Biochemist: This site mixes greasy leucine, valine and aromatic side chains with amides and charges. How does a small helical binder cover the greasy parts without stranding polar groups away from water? The target is a Fido domain-containing protein from Armatimonadota.

Target sequence: MSAMMHYLTVQDVLWVNLTVTKRVNHFNEARLEEATFYQCAYGDSTGLVPQAGRFMSGFLRMHPIASGNEATAFVSGIAFLRMNGKNIKLSDSDAAQWLAEISAKRKTGRESIEAIVEDFDAGHEPDLRAIVGGVLADFPQTIEHLVSEADSQSVGA

Starting minibinder: SRRRRRRRIRRLRRQLRAIIPLLEDLRREEAAFAAAGGGDSEESKENRIFIGLLEEAIPELEEEIKEAQ

Here is the predicted structure of the unmutated complex.
Amino acid sequence: MSAMMHYLTVQDVLWVNLTVTKRVNHFNEARLEEATFYQCAYGDSTGLVPQAGRFMSGFLRMHPIASGNEATAFVSGIAFLRMNGKNIKLSDSDAAQWLAEISAKRKTGRESIEAIVEDFDAGHEPDLRAIVGGVLADFPQTIEHLVSEADSQSVGA
Amino acid sequence: SRRRRRRRIRRLRRQLRAIIPLLEDLRREEAAFAAAGGGDSEESKENRIFIGLLEEAIPELEEEIKEAQ
Repeated sequence: MSAMMHYLTVQDVLWVNLTVTKRVNHFNEARLEEATFYQCAYGDSTGLVPQAGRFMSGFLRMHPIASGNEATAFVSGIAFLRMNGKNIKLSDSDAAQWLAEISAKRKTGRESIEAIVEDFDAGHEPDLRAIVGGVLADFPQTIEHLVSEADSQSVGA
Repeated sequence: SRRRRRRRIRRLRRQLRAIIPLLEDLRREEAAFAAAGGGDSEESKENRIFIGLLEEAIPELEEEIKEAQ
């Protein structure tokens, strides 16, 4: 009976992308669906932290949206954790490098989250919009950096 | 080429299929803000900005589809 885990929909992930980039970005629908489904239990990725780790690693690998993939994966992954009663003990000043280790495949998302996971009081009926707002408030410079760096790479492509 | 054009049209249509429900969700959320008296909140103001961005994007996508046909 684990029917109580809260998952982000594709629309939720698109809303996160809109929120972090402040624009409507093109995306590959099949890749976005697959990246979003990495939240789901699969094989050894069963349980909240393994699932969140698979989501972050997988989303970064799939790169489904034209812009803001790193910021979207980061915010969505933390929001998924917080919706389900966990958080990561990570400062705004450390977060960009923390995510860069996952992007570079030097660490898995699971390992990275396991190392710093902590309990989070999501409340009785967690609200995704409020949870994402909290993530934005906790990581404002990281999100700005991730969006800005991705745009620089886009221009060079 | 015809194959490139068809792939582009399918991609654009799939984007519309995903963002139209998002716009509908945000409109429902905005109506809830108004009903609760929260229409002046920063959340409601940002929500209206996002609604505007989506309302601009949808006809642009529709026009791109027409031009590609």

Structural biologist: It lays two helices across a surface of helix and loop. Every structure and outcome here is predicted by computer, with none measured at the bench.

Biochemist: What does L53Q do in the binder's second helix?

Structural biologist: The modelled interface deteriorates sharply. Leu53 only grazes the target's Leu18, Lys22, Arg23 and Val24, yet with glutamine no reliable pose emerges. Leucine may shelter the hydrophobic patch or support the binder's fold.

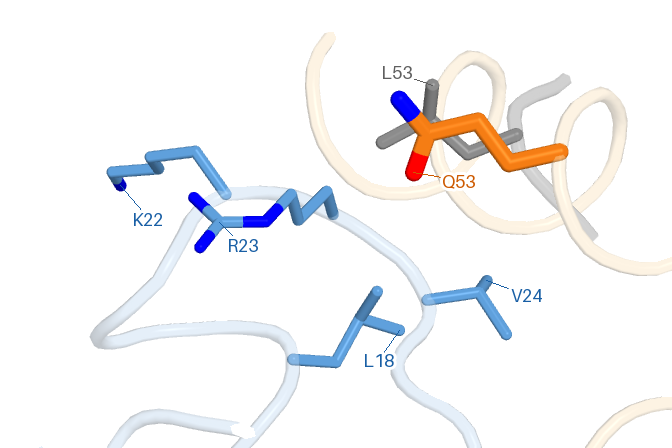
L53Q beside target Leu18, Lys22, Arg23 and Val24, with the old side chain gray, the new one orange and target residues blue. Here and below, any dashes link polar atoms that lie close in one sampled model; only those that persist from model to model count as bonds in the text.

Biochemist: And Q15F, in the first helix?

Structural biologist: There is a large deterioration, with no dependable pose. Gln15 packs against the target's His26 and Phe27, hydrogen bonding to the former and to the latter's backbone. A phenyl ring cannot make those bonds and may be too bulky for this loop.

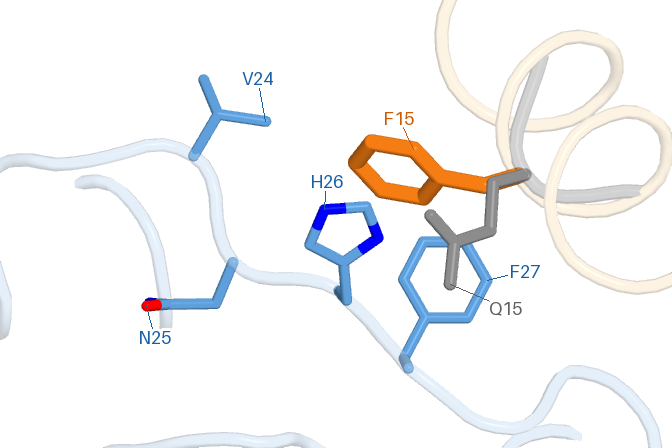
Q15F overlaid on the earlier pose, near target Val24, Asn25, His26 and Phe27.

Biochemist: How does E46F fare?

Structural biologist: Much worse, and the binder's placement becomes uncertain. Glu46, in the second helix, forms a salt bridge with the target's Lys22. Phenylalanine removes that pairing and puts a greasy ring in a polar setting; either could contribute.

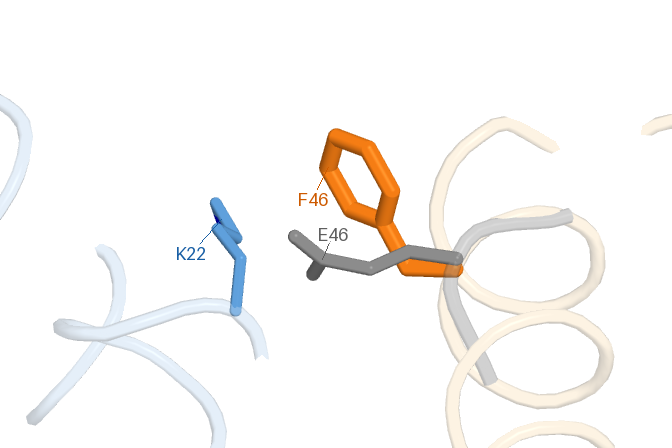
E46F beside target Lys22.

Biochemist: What about E30Y, in the first helix?

Structural biologist: The modelled interface improves, making this variant the running best. Neither glutamate nor tyrosine holds a steady contact with the target, so the contacts leave the gain unexplained.

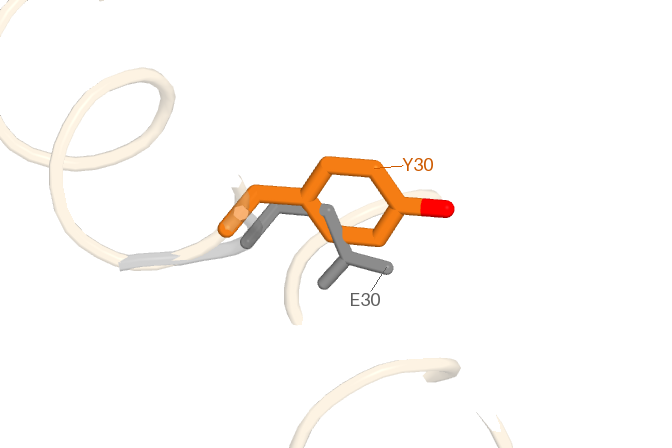
E30Y, with no target residue close enough to be drawn.

Biochemist: What does A18L do on that background?

Structural biologist: It brings an improvement and is carried forward. The binder's Ala18 packs on the target's Phe27 and hydrogen bonds through its backbone to Gln11. Leucine keeps both and also reaches the target's Val10 and Glu29, apparently filling space that a methyl group leaves empty.

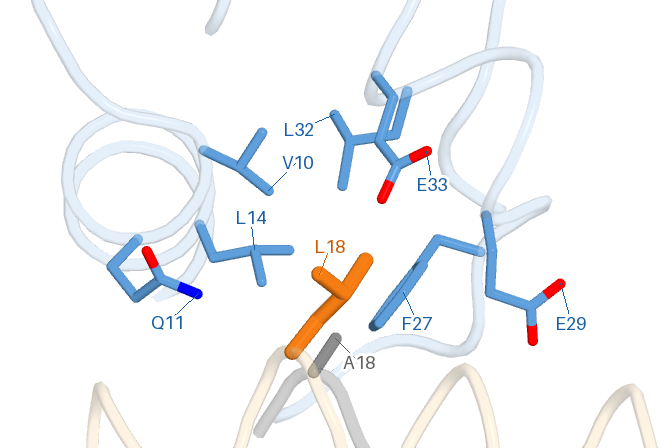
A18L among target residues including Val10, Gln11, Phe27 and Glu29.

Biochemist: And L26E, further along that helix?

Structural biologist: The modelled interface deteriorates greatly. Leu26 just brushes the target's Trp15 and Arg129, while glutamate hydrogen bonds to the tryptophan and forms a salt bridge with the arginine. Those bonds may not repay the cost of taking a carboxylate out of water.

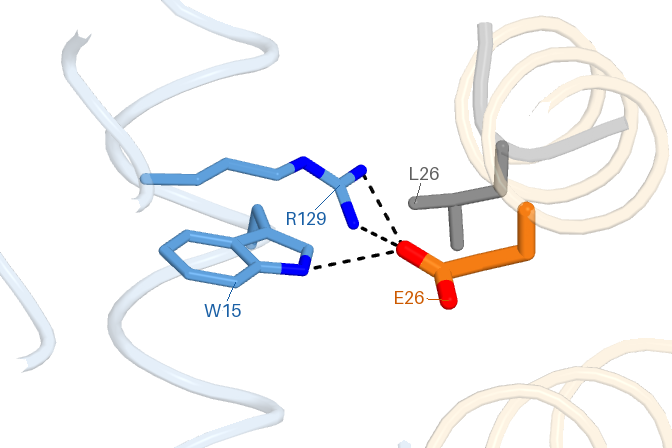
L26E with target Trp15 and Arg129.

Biochemist: What happens with F50H, in the second helix?

Structural biologist: The modelled interface improves, and His50 joins the running best. Phe50 packs on the target's Trp15, Leu18 and Thr19. Histidine still covers the latter two and hydrogen bonds to Trp15, which may suit this partly polar spot. The binder's Leu53 also settles onto target Leu18, while Glu46 loses its salt bridge, so that bridge appears dispensable.

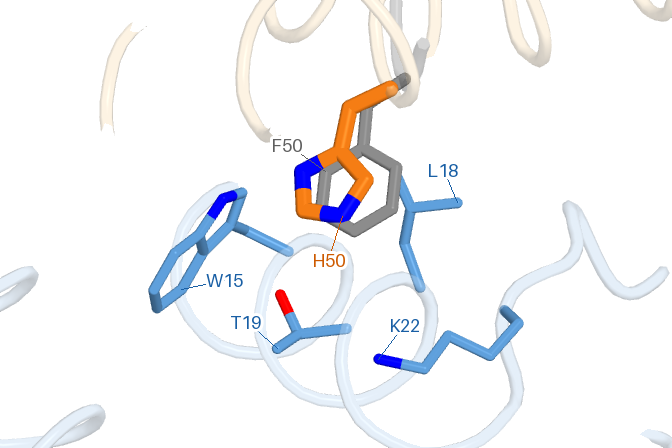
F50H near target Trp15, Leu18, Thr19 and Lys22.

Biochemist: Suppose I19M and L54W come together?

Structural biologist: The deterioration is severe, leaving no trustworthy pose. Ile19 in the first helix rests on the target's Phe27, and Leu54 in the second on its Leu18 and Val24. Both replacements are hydrophobic, so shape or size may be at fault, but neither edit can be singled out.

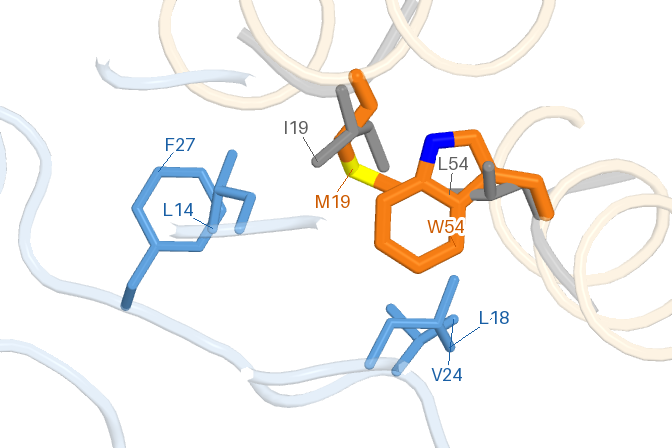
I19M and L54W with target Leu14, Leu18, Val24 and Phe27.

Biochemist: What about R11A?

Structural biologist: The modelled interface is essentially unchanged, so the binder keeps Arg11. Neither side chain makes lasting contact with the target from this part of the first helix.

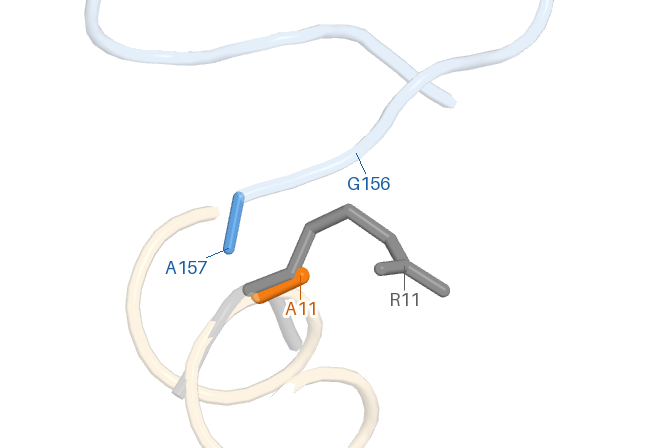
R11A near target Gly156 and Ala157.

Biochemist: And P21Q with D25N, a helical turn apart?

Structural biologist: Together they improve the modelled interface, and both are carried forward. Pro21 packs on the target's Gln11 and Asp25 hardly reaches it, whereas both new amides hydrogen bond to it. Removing proline may also steady the helix, though credit cannot be divided.

Elsewhere, the binder's Ile19 gains packing on target Val24, its Leu22 a backbone hydrogen bond to Gln11, and its Glu64 a hydrogen bond to His26. Its Leu18 and Leu26 lose their packing on target Val10 and Trp15, respectively.

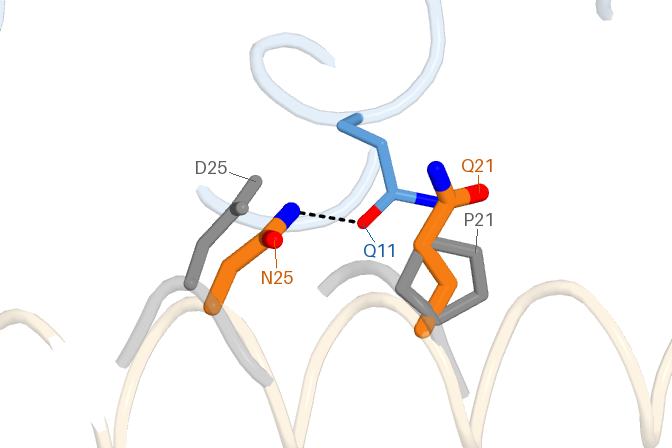
P21Q and D25N around target Gln11.

Biochemist: How do L54D and E64D fare together?

Structural biologist: The modelled interface deteriorates badly, with no convincing pose. Aspartate at 54 would put a charge against the target's Leu18 and Val24, while at 64 it may be too short to reach the target's His26. I suspect the buried charge, but the pair cannot establish that.

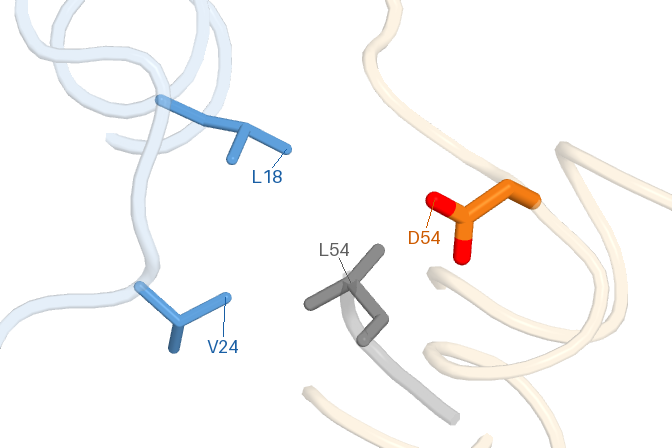
L54D overlaid on the earlier pose, beside target Leu18 and Val24.

Biochemist: What about L54K alone?

Structural biologist: This causes a steep deterioration and the loss of any reliable pose. Here the edit is isolated, suggesting that the target's Leu18 and Val24 need a compact hydrocarbon partner. That reading also fits the tryptophan and aspartate variants.

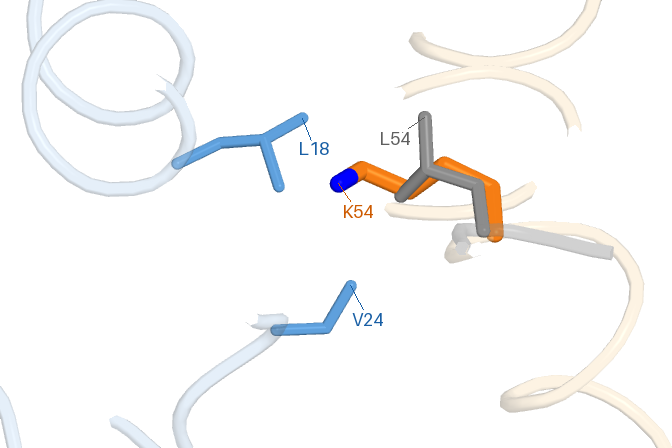
L54K overlaid on the earlier pose, beside target Leu18 and Val24.

Biochemist: And L22K with E43R?

Structural biologist: The modelled interface is far worse, and the binder has no well-defined placement. Its Leu22 packs on the target's Leu14 and bonds through the backbone to Gln11, while Glu43 skims the target's Arg129. Lysine could bury a charge and arginine could repel Arg129; their effects are inseparable here.

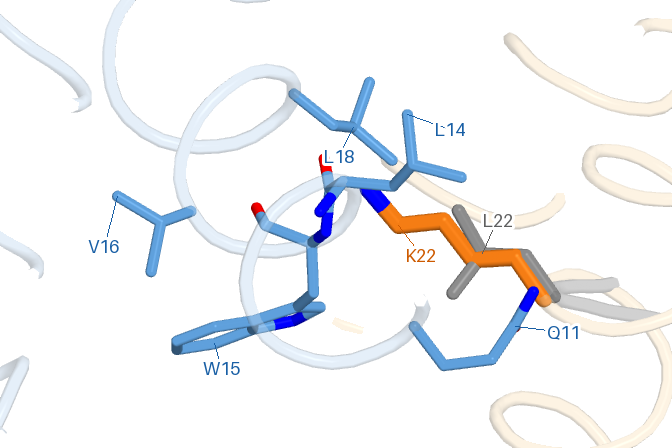
L22K overlaid on the earlier pose, near target residues including Gln11, Leu14 and Trp15.

Biochemist: What does Q15F do in the present running best?

Structural biologist: Again the modelled interface deteriorates sharply. This time there is a pose, with the ring against the target's Val24, Asn25, His26 and Phe27. But the hydrogen bond to Phe27's backbone disappears, as does the one from binder Glu64 to His26. Broader contact need not mean better fit.

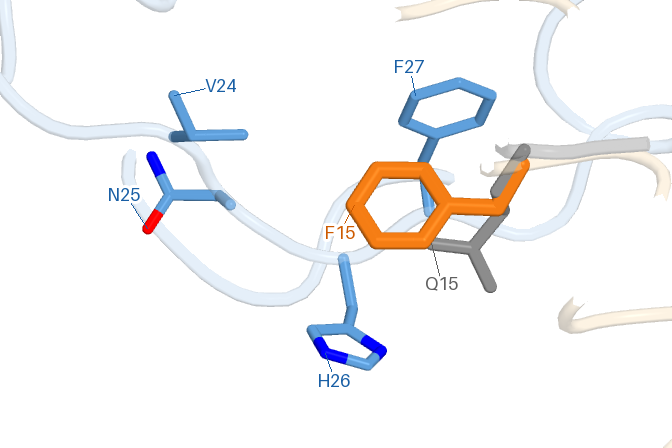
Q15F against target Val24, Asn25, His26 and Phe27.

Biochemist: And Q15V?

Structural biologist: The modelled interface holds level, and Gln15 stays. Valine packs on the target's Phe27 without the backbone hydrogen bond, and the binder's Leu61 picks up packing on His26. Since that bond can go, bulk is the likelier explanation for phenylalanine's result.

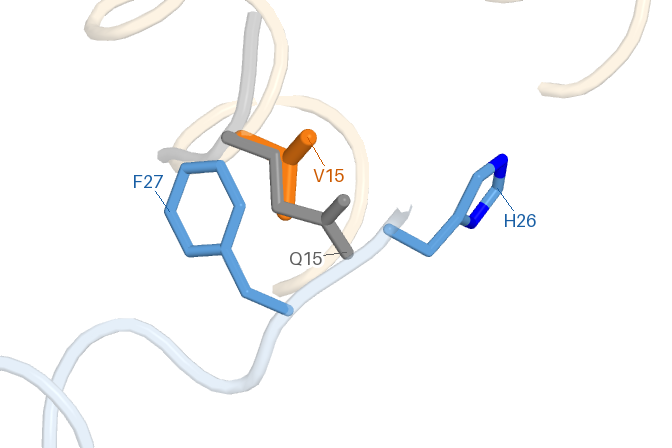
Q15V beside target His26 and Phe27.

Biochemist: What does Q21E change?

Structural biologist: Very little in the modelled interface, so Gln21 remains. Glutamate still packs on the target's Gln11 but loses the hydrogen bond. That bond alone therefore seems unlikely to explain the earlier paired gain.

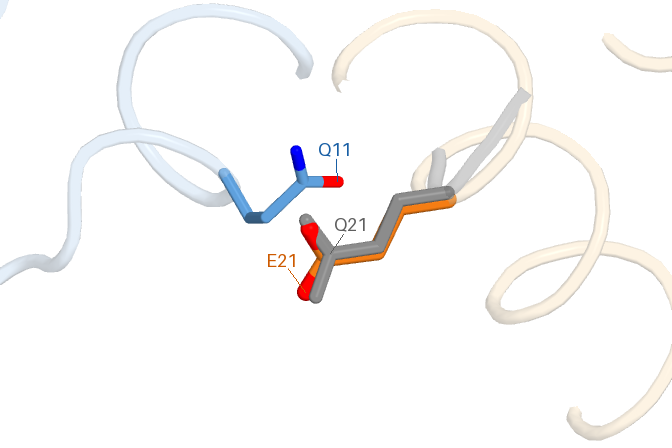
Q21E beside target Gln11.

Biochemist: How about R11Q?

Structural biologist: It makes no appreciable difference and is not kept. Arginine and glutamine both merely brush the target's Asn28. Together with the alanine variant, this suggests a tolerant position.

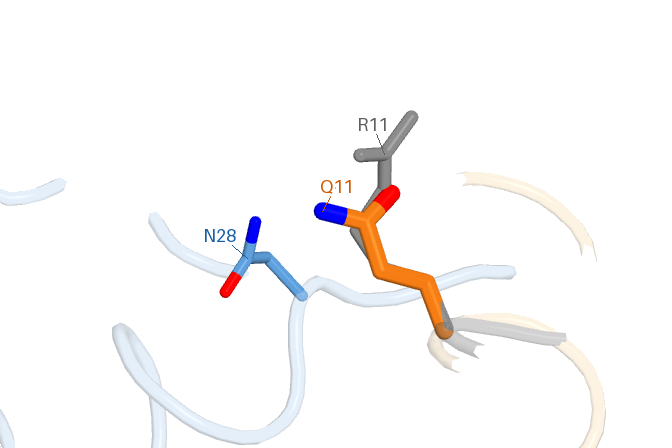
R11Q near target Asn28.

Biochemist: And the reversion H50F?

Structural biologist: The modelled interface stays about the same, and His50 is retained. Both rings now pack on the target's Leu18 and Thr19, and phenylalanine brings back the salt bridge from binder Glu46 to target Lys22. Histidine has no steady bond to Trp15 in this background, so its earlier advantage may depend on context.

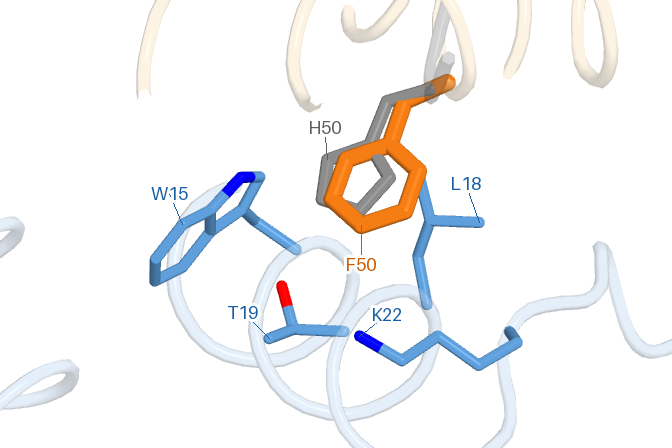
H50F near target Trp15, Leu18, Thr19 and Lys22.

Biochemist: What does R14N do?

Structural biologist: It leaves the modelled interface much as it is, so Arg14 stays. Arginine, in the first helix, packs on the target's Glu29 and forms a salt bridge with it. Asparagine keeps the packing and substitutes a hydrogen bond, so a neutral polar partner seems sufficient.

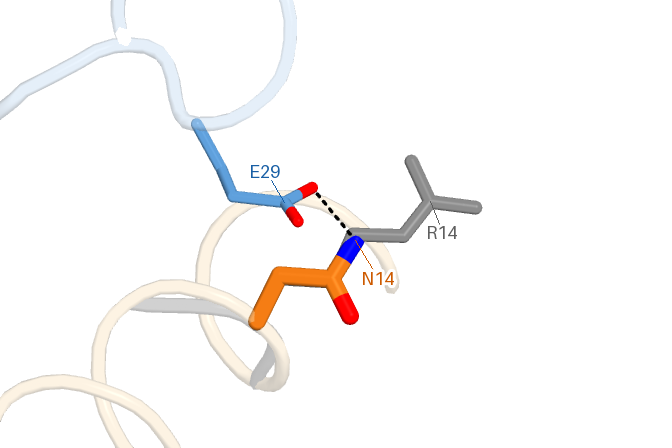
R14N beside target Glu29.

Biochemist: Which design comes out best overall?

Structural biologist: The one carrying A18L, P21Q, D25N, E30Y and F50H. Its modelled interface is greatly improved over the start and is predicted with confidence.

Final sequence: SRRRRRRRIRRLRRQLRLIIQLLENLRREYAAFAAAGGGDSEESKENRIHIGLLEEAIPELEEEIKEAQ

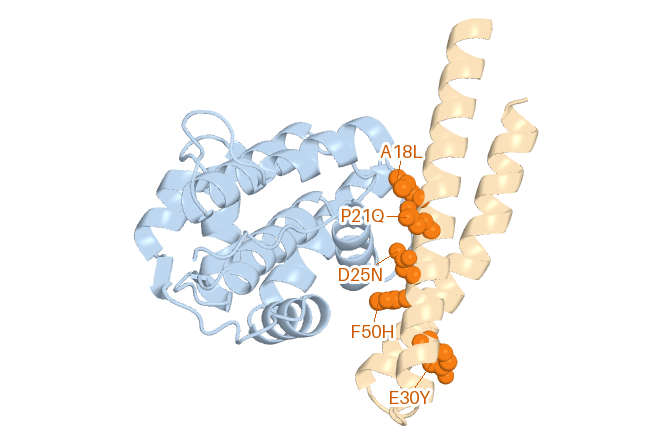
The final complex, with the target pale blue, the binder pale orange and side chains that differ from the start as orange spheres.

Biochemist: So what does this target want from a binder?

Structural biologist: The predictions favor a close-fitting hydrophobic center. The binder's Leu18 and Ile19 cover the target's Phe27, its Leu22 meets Leu14, and its Leu53, Leu54 and Ala57 cover the patch formed by target Leu18 and Val24. Position 50 takes either histidine or phenylalanine against target Leu18 and Thr19.

Around that center, they favor polar partners: Gln21 and Asn25, supported as a pair, for the target's Gln11, and arginine or asparagine at 14 for its Glu29. The binder's Glu29 pairs with target Arg129 and its Glu64 with His26, though neither is tested alone. Position 15 suits a modest side chain such as glutamine or valine, position 11 is permissive, and Tyr30 helps for reasons the contacts do not reveal.

The predictions disfavor charge at binder positions 26 and 54, glutamine at 53, and phenylalanine at 15 or 46. Here, preserving snug packing appears to matter more than adding a hydrogen bond or salt bridge.